A phenylalanine, one step from the end of the chain, is the only aromatic residue in a site otherwise made of charged, polar and aliphatic side chains. The site is mostly helical and belongs to the target, an OmpH family outer membrane protein from Gammaproteobacteria, of which the sequence may cover only one domain.

Target: MRFFAFILVLLSGSLQAQPLKIGYINIDHLVSSSPQFIQANQVVIKAFQPQEKQLLALSKRIQLSADTFNKNSKTLTQVERKIEIKKIANLEYQLKQQAQTLKKQLKLKNEQELSKIQDLINRVIKQVAKDQNFDLILYQEVAYASKKINITPIISQKLRLLFE

Starting binder, a nanobody (VHH): QVQLQESGGGLVQAGGSLRLSCAASGNIGSNFNMGWYRQAPGKEREFVAGISSTFTNYADSVKGRFTISRDNAKNTVYLQMNSLKPEDTAVYYCAAIDKSTGTTYWGQGTQVTVSS

This is the structural model for those sequences.
Amino acid sequence: MRFFAFILVLLSGSLQAQPLKIGYINIDHLVSSSPQFIQANQVVIKAFQPQEKQLLALSKRIQLSADTFNKNSKTLTQVERKIEIKKIANLEYQLKQQAQTLKKQLKLKNEQELSKIQDLINRVIKQVAKDQNFDLILYQEVAYASKKINITPIISQKLRLLFE
Amino acid sequence: QVQLQESGGGLVQAGGSLRLSCAASGNIGSNFNMGWYRQAPGKEREFVAGISSTFTNYADSVKGRFTISRDNAKNTVYLQMNSLKPEDTAVYYCAAIDKSTGTTYWGQGTQVTVSS
Repeated sequence: MRFFAFILVLLSGSLQAQPLKIGYINIDHLVSSSPQFIQANQVVIKAFQPQEKQLLALSKRIQLSADTFNKNSKTLTQVERKIEIKKIANLEYQLKQQAQTLKKQLKLKNEQELSKIQDLINRVIKQVAKDQNFDLILYQEVAYASKKINITPIISQKLRLLFE
Repeated sequence: QVQLQESGGGLVQAGGSLRLSCAASGNIGSNFNMGWYRQAPGKEREFVAGISSTFTNYADSVKGRFTISRDNAKNTVYLQMNSLKPEDTAVYYCAAIDKSTGTTYWGQGTQVTVSS
């Protein structure tokens, strides 16, 4: 039995499969340690200081009005007492409305600032993926990632350099 | 295209001081933040200090000991390192990032060795 050995010269032009390059990010640690997040907390606090001051001033006016009424109520007619009680109740209603408005506005501002940070992180992730040829980057719902694939320091270092 | 050249590294005793320089070439403008990173043997590269047009920031391990500064006329960034410790031994890299593209440029590095 003669075997003709065809020496198959494999063309070196065939693509060899590359191993997948996978990255992992600890997103909670990345965000909480970022200077952008720390600054964002300060931006939110500063933006609502005037409204907080207005609520405190209104609360103090209600307290003072209630104390004055309790001290002077014996010298008022029944009609005058009803008028003062209604004025205090109206101020309390205004305080409640203004407090609810502030709570809603503060929640919206927090969400806006966090969204800006998330958008920045997503842009940095995409750029690092392109520059370093990552096929997949995960940042949620990972039970285990080895130190080799943990790129949290790379992203964090880039965020620190991007800080304004 | 940005090119970065570090200088000023060397051997120094613990408690001593060094000043690193990073000369930038090319079109460096207000679009670039500058910084210093370091890499000790067997460790990952870590952030040391950064400077923008408005702010400086530092790693916790170097706060109060290191100072980053910028001389726009010379297109140069500096790292003044005081109260050096053996733990500061590393190759120090200059970095520049284009804020509009996110592209980071690196120098070749300068060795800093702190003996006890």

Every structure and outcome here is a computed prediction, with no experiment behind it. Residues are numbered sequentially along each chain, without an antibody numbering scheme. Every swap is made in the binder, and each design is compared with the current lead, the best so far. The first lead is the starting nanobody, which has no reliably modelled position on the target.

Design 1. Could Thr104→Ser give the binder a tighter hold on the target?

Result: No, the predicted hold is looser. The swap removes a methyl group in CDR3 and keeps the hydroxyl. Neither version docks convincingly, so contacts cannot explain the drop, and the swap is discarded.

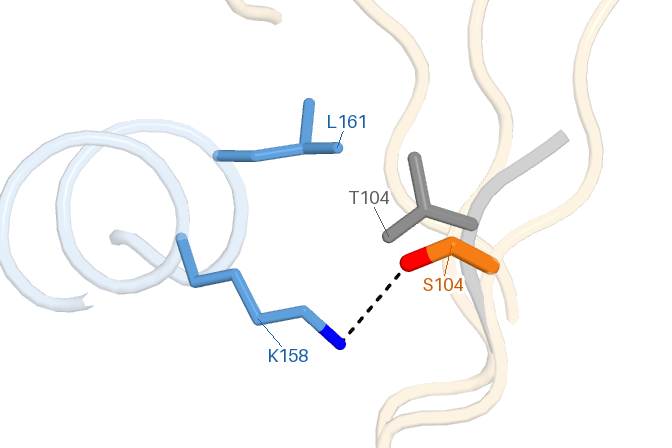
Thr104→Ser with target Lys158 and Leu161; in the close-ups, the old side chain is gray, the new one orange and the target's residues blue. Throughout, dashed lines are the polar contacts of just the one model drawn; the text goes by what most predictions agree on, which may be fewer bonds.

Design 2. What is the expected outcome of Ser52→Trp + Ala95→Val?

Result: Binding is likely impaired relative to the current lead. Both swaps add bulk, one in CDR2 and one at the base of CDR3. The placement stays uncertain and neither can be singled out, so both are left behind.

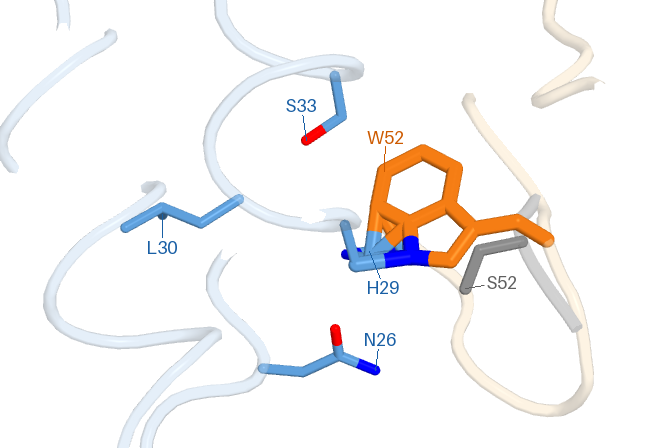
Ser52→Trp with target Asn26, His29, Leu30 and Ser33, the old binder laid onto the new pose.

Design 3. Does Asn57→Gln + Thr101→Asp make the binder bind better?

Result: No, it is predicted to bind worse. The pair lengthens an amide in CDR2 and adds a negative charge to CDR3. There are still no dependable contacts to interpret, and the lead stands.

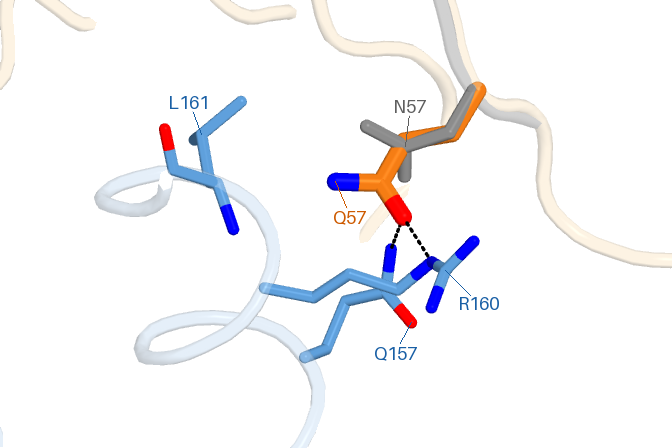
Asn57→Gln with target Gln157, Arg160 and Leu161, the old binder laid onto the new pose.

Design 4. Could Thr103→Lys tighten the hold?

Result: No, the modelled hold stays similar. A long, positively charged side chain in CDR3 does not by itself settle the nanobody on the target. The starting sequence remains the lead.

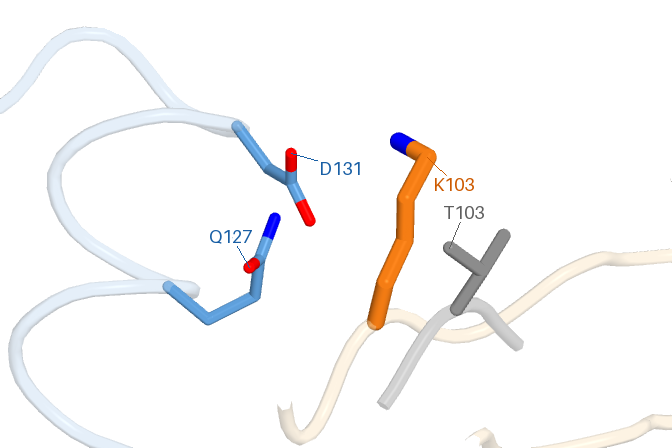
Thr103→Lys with target Gln127 and Asp131.

Design 5. How is Gly35→Ala + Gly102→His expected to compare with the current lead?

Result: Binding is likely impaired. Replacing glycines in CDR1 and CDR3 adds volume and restricts the backbone, but without a trustworthy pose the cause is unknown. Neither swap is kept.

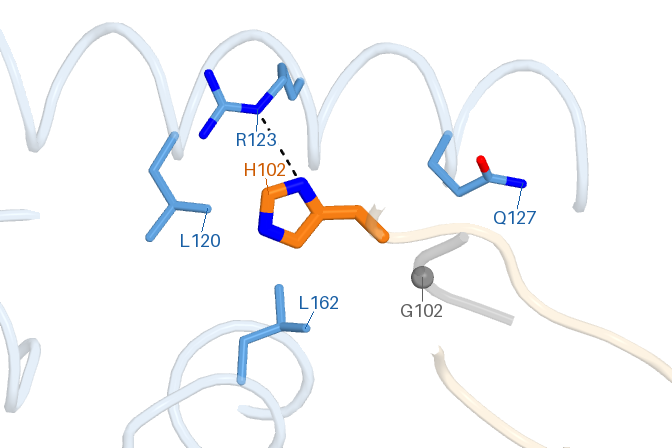
Gly102→His with target Leu120, Arg123, Gln127 and Leu162.

Design 6. Does Thr103→Lys + Thr104→Ser improve binding?

Result: Yes, predicted binding goes up, and the nanobody now takes a credible position. Binder Ser104 forms a hydrogen bond to target Lys158, which binder Lys103 just grazes. A serine hydroxyl is a natural acceptor for a lysine's ammonium group.

Alone, the serine lowered the prediction and the lysine left it about level, so the benefit belongs to the combination. Perhaps the two together favor a CDR3 shape that fits the target. Both enter the current lead.

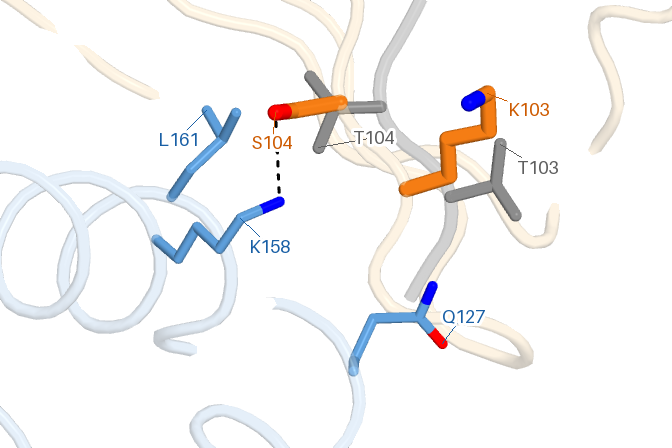
Thr103→Lys + Thr104→Ser with target Gln127, Lys158 and Leu161.

Design 7. Could Asn33→Val + Phe55→Gln give a tighter hold?

Result: No, the predicted hold is far looser. In the lead, binder Asn33 in CDR1 hydrogen-bonds to the backbone of target Leu161, while binder Phe55 in CDR2 rests against target Phe163 and Glu164. Valine's side chain cannot make that bond, and glutamine has no ring. The variant loses its defined pose, though either swap could be responsible. Both are rejected.

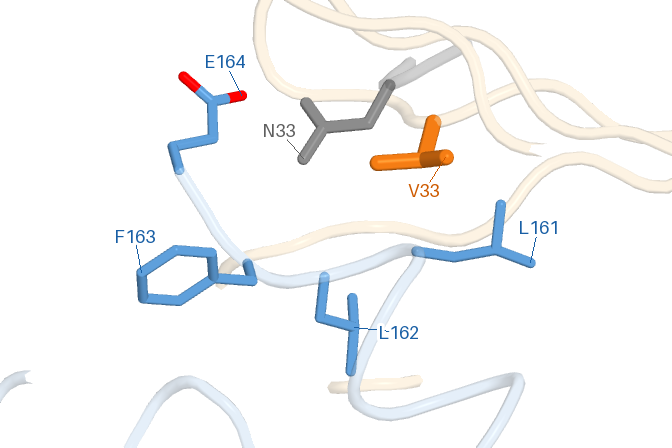
Asn33→Val with target Leu161, Leu162, Phe163 and Glu164.

Design 8. What outcome is expected from Asn57→Tyr + Tyr58→Phe?

Result: Binding is likely much impaired, and the placement becomes unreliable. In the lead's CDR2, Asn57 brushes target Arg160 and Phe163, and the backbone of Tyr58 hydrogen-bonds to target Arg160. Phenylalanine could in principle keep a backbone bond, so crowding by the new tyrosine is a possible cause, but the swaps are not tested apart. The lead is unchanged.

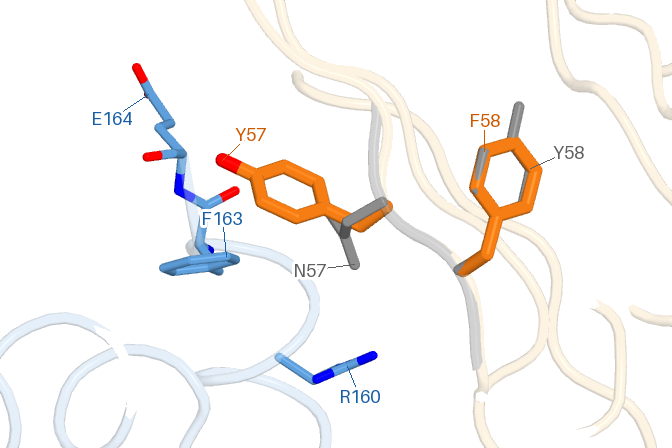
Asn57→Tyr + Tyr58→Phe with target Arg160, Phe163 and Glu164, the variant laid onto the earlier design's pose.

Design 9. Does Ser104→Lys make the binder bind better?

Result: No, it is predicted to bind far worse. The serine's hydrogen bond to target Lys158 disappears along with any well-defined pose. A lysine here would bring positive charge toward another lysine, so repulsion is a plausible reason. Serine stays.

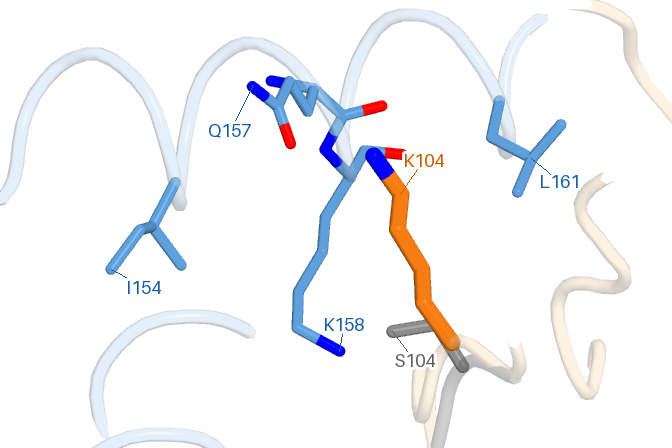
Ser104→Lys with target Ile154, Gln157, Lys158 and Leu161, the variant laid onto the earlier design's pose.

Design 10. Could Gly102→Val strengthen the hold?

Result: Yes, the predicted hold is tighter. Binder Gly102 offers only a backbone hydrogen bond to target Lys158. Valine keeps that bond and nestles among target Arg123, Val124, Gln127 and Leu162. Its compact, nonpolar side chain probably fills space that glycine leaves empty, against the valine, the leucine and the carbon stems of the polar residues.

Other contacts appear too. Binder Asn33 bonds to the backbone of target Leu162, binder Lys99 leans on target Glu164, and the backbone of binder Ser100 bonds to target Arg123. Val102 joins the current lead.

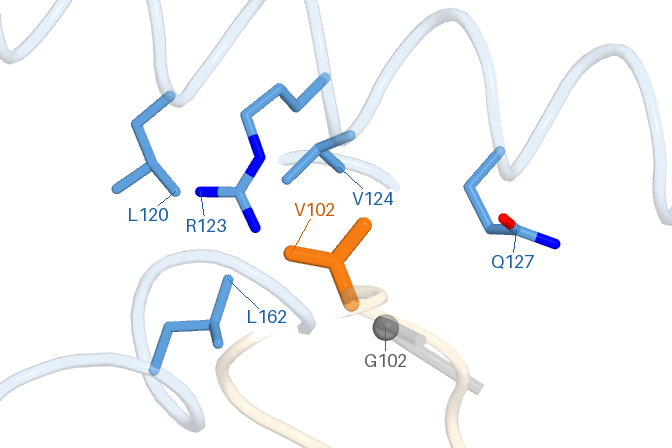
Gly102→Val with target Leu120, Arg123, Val124, Gln127 and Leu162.

Design 11. How is Ser104→Asp expected to compare?

Result: Binding is likely comparable to the current lead. Aspartate replaces the hydrogen bond to target Lys158 with a salt bridge, but it also sits near the like charge of target Asp131. The attraction and repulsion may cancel. Binder Ser52 also loses contact with target Glu164. The swap is not adopted.

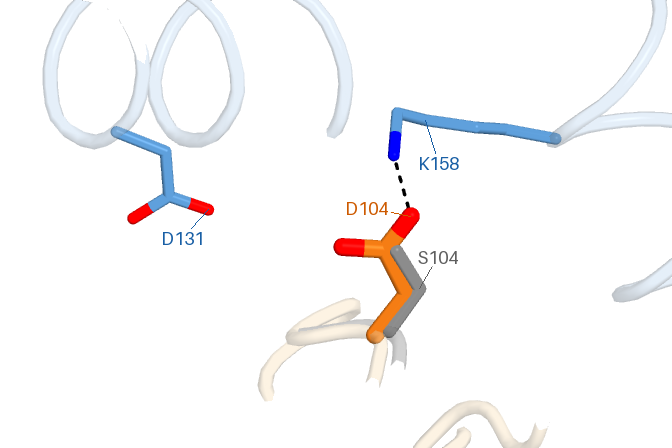
Ser104→Asp with target Asp131 and Lys158.

Design 12. Does Ser104→Trp improve binding?

Result: No, predicted binding is worse. The large ring lies against target Gln157 and Lys158 but gives up the serine's hydrogen bond. Binder Asn33 gains contact with target Leu161 while losing its bond to the Leu162 backbone, and binder Ser52 and Phe55 both slip off target Glu164. This suggests that the bulk shifts the nanobody in its seat. Serine is retained.

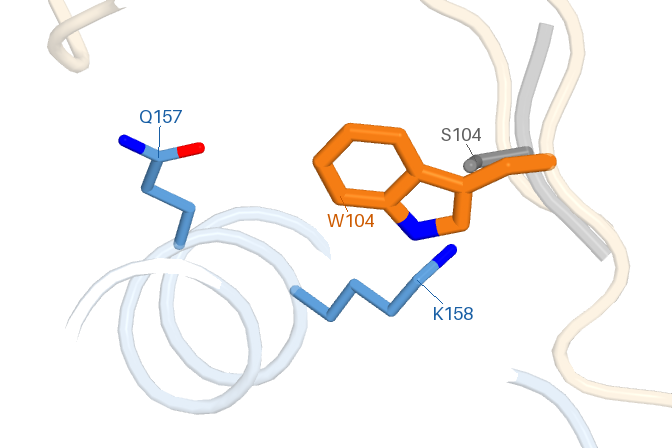
Ser104→Trp with target Gln157 and Lys158.

Design 13. Could Lys103→Tyr give a tighter hold?

Result: No, the computed hold stays similar. Binder Lys103 only skims target Gln127 and Asp131, whereas tyrosine presses against both and hydrogen-bonds to Asp131. Meanwhile a backbone hydrogen bond between binder Arg45 and target Gln157 is lost, which may offset the gain. The lead keeps its lysine.

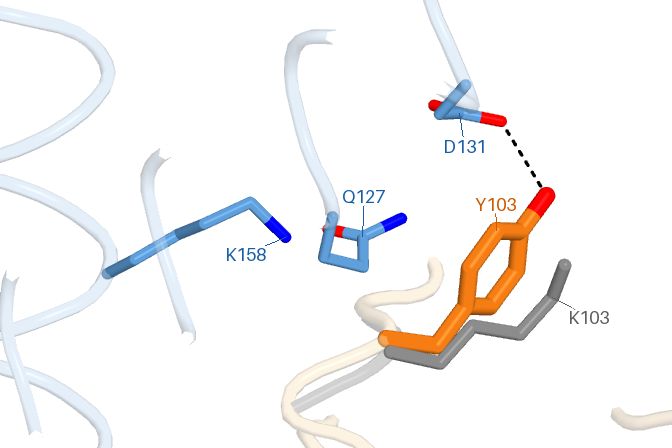
Lys103→Tyr with target Gln127, Asp131 and Lys158.

Design 14. What is the expected outcome of Asn57→Val + Ala96→Met?

Result: Binding is likely impaired. In the current lead, binder Asn57 hydrogen-bonds to target Arg160, and valine trades this for contact with target Phe163. At binder position 96 in CDR3, methionine makes the same faint contact with target Leu161 as alanine.

Binder Asn33 moves its bond from the backbone of target Leu162 to that of Phe163 and settles against Leu161. Binder Ser52 shifts from target Glu164 to Phe163, and binder Lys99 also leaves Glu164. The lost polar contact may matter, but the two swaps cannot be separated, and both are dropped.

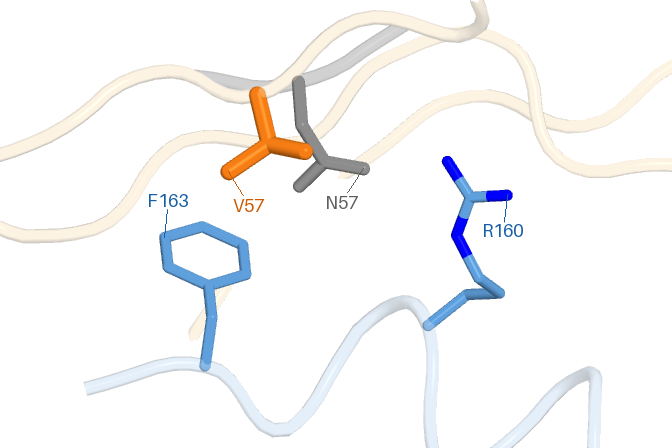
Asn57→Val with target Arg160 and Phe163.

Design 15. Does Ser52→Gly make the binder bind better?

Result: No, predicted binding stays about the same. Binder Ser52 rests on target Glu164, while glycine makes no lasting contact. The bond from binder Asn33 to the target Leu162 backbone and the contact of binder Lys99 with Glu164 also go. These contacts appear dispensable in this lead, which stays as it is.

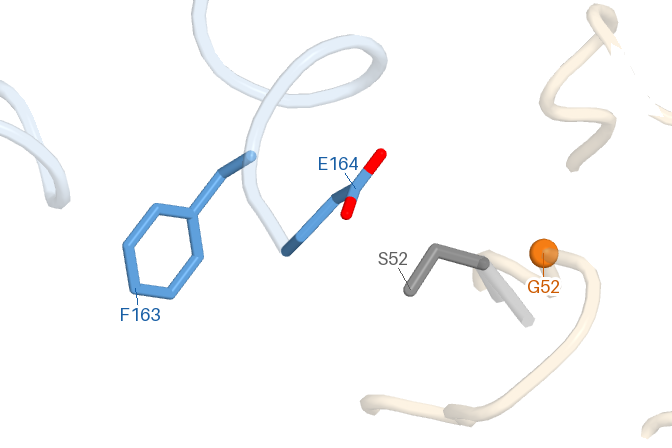
Ser52→Gly with target Phe163 and Glu164.

Design 16. Could Met34→Ser tighten the hold?

Result: No, the modelled hold is similar. Either residue at this CDR1 position has only marginal contact with target Leu161, consistent with a side chain that usually points into the nanobody's core. Binder Arg45 loses its backbone bond to target Gln157 and binder Ser52 its contact with target Glu164, at no evident cost. The swap is set aside.

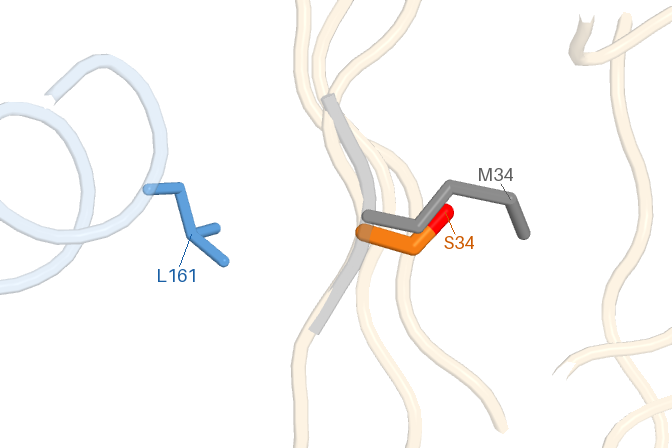
Met34→Ser with target Leu161.

Design 17. How is Met34→Phe + Phe55→Gly expected to compare with the current lead?

Result: Binding is likely improved. Binder Phe34 stays as marginal to target Leu161 as methionine was, and Gly55 gives up the old ring's contacts with target Phe163 and Glu164. The gains lie elsewhere: binder Ser52 and Thr54 now hydrogen-bond to target Glu164, and binder Ala95 meets target Leu161. The Asn33 bond to the target Leu162 backbone, the Arg45 bond to target Gln157 and the close fit of Lys99 against Glu164 are lost.

Glycine may let CDR2 turn its hydroxyls toward the glutamate, or phenylalanine may adjust the loops from within. Neither swap is tested alone, and both enter the lead.

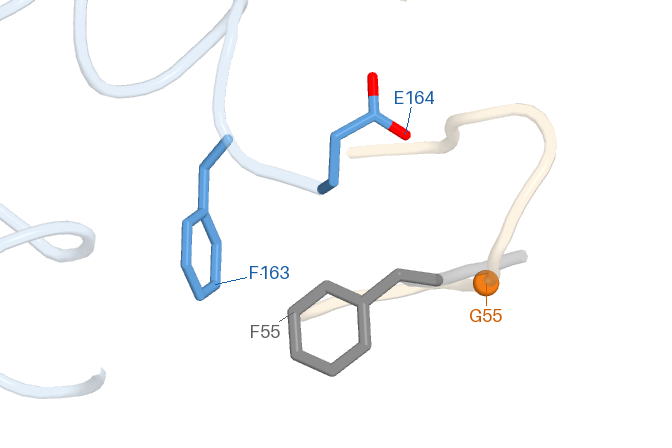
Phe55→Gly with target Phe163 and Glu164.

Design 18. Does Asn31→Gly improve binding?

Result: No, predicted binding stays about the same. This CDR1 position has no persistent contact with the target before or after the swap, which fits the neutral outcome. Asparagine remains.

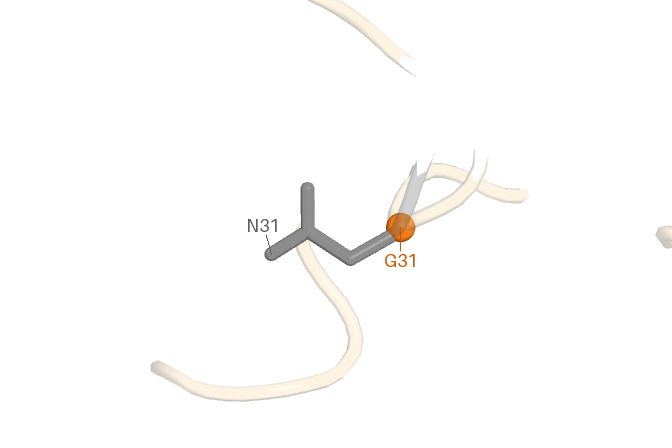
Asn31→Gly, with no target residue close enough to be drawn.

The best overall is design 17, which carries Met34→Phe + Phe55→Gly + Gly102→Val + Thr103→Lys + Thr104→Ser. It is predicted to bind far better than the starting nanobody, though its modelled interface is only moderately certain.

Final binder: QVQLQESGGGLVQAGGSLRLSCAASGNIGSNFNFGWYRQAPGKEREFVAGISSTGTNYADSVKGRFTISRDNAKNTVYLQMNSLKPEDTAVYYCAAIDKSTVKSYWGQGTQVTVSS

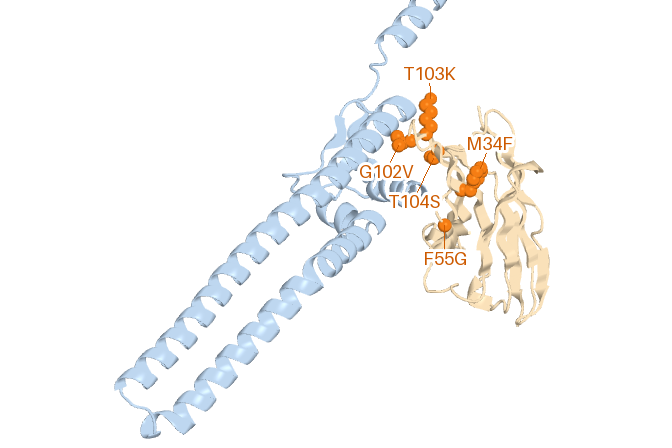
The whole final complex, with the target pale blue, the binder pale orange and the side chains that differ from the start as orange spheres.

Against this target, the predictions favor a CDR3 that combines nonpolar contact with hydrogen bonds. A compact hydrophobic residue suits binder position 102, where valine fits among target Arg123, Val124, Gln127 and Leu162. Binder Ile97 and Ala95 extend the nonpolar contact to target Leu161, and the backbones of binder Lys99 and Ser100 bond to target Arg123. Binder position 104 is best served by a small hydrogen-bond acceptor facing target Lys158, with serine and aspartate performing alike. Position 103 accommodates either lysine or tyrosine.

At the target's chain end, the favored design is polar. Binder Ser52 and Thr54 offer hydroxyls to target Glu164, binder Lys99 forms a salt bridge with it, and binder Asn33 bonds to the backbone of target Leu161. An aromatic ring at binder position 55 is unnecessary, at least alongside Phe34. The binder's aromatic framework residues complete the interface, with Tyr37 against target Gln157 and Leu161, Phe47 against Arg160 and Trp106 against Gln157.

The predictions argue most clearly against positive charge or a bulky ring at binder position 104. They also suggest caution in replacing binder Asn33 or Asn57, although those positions were only changed together with others.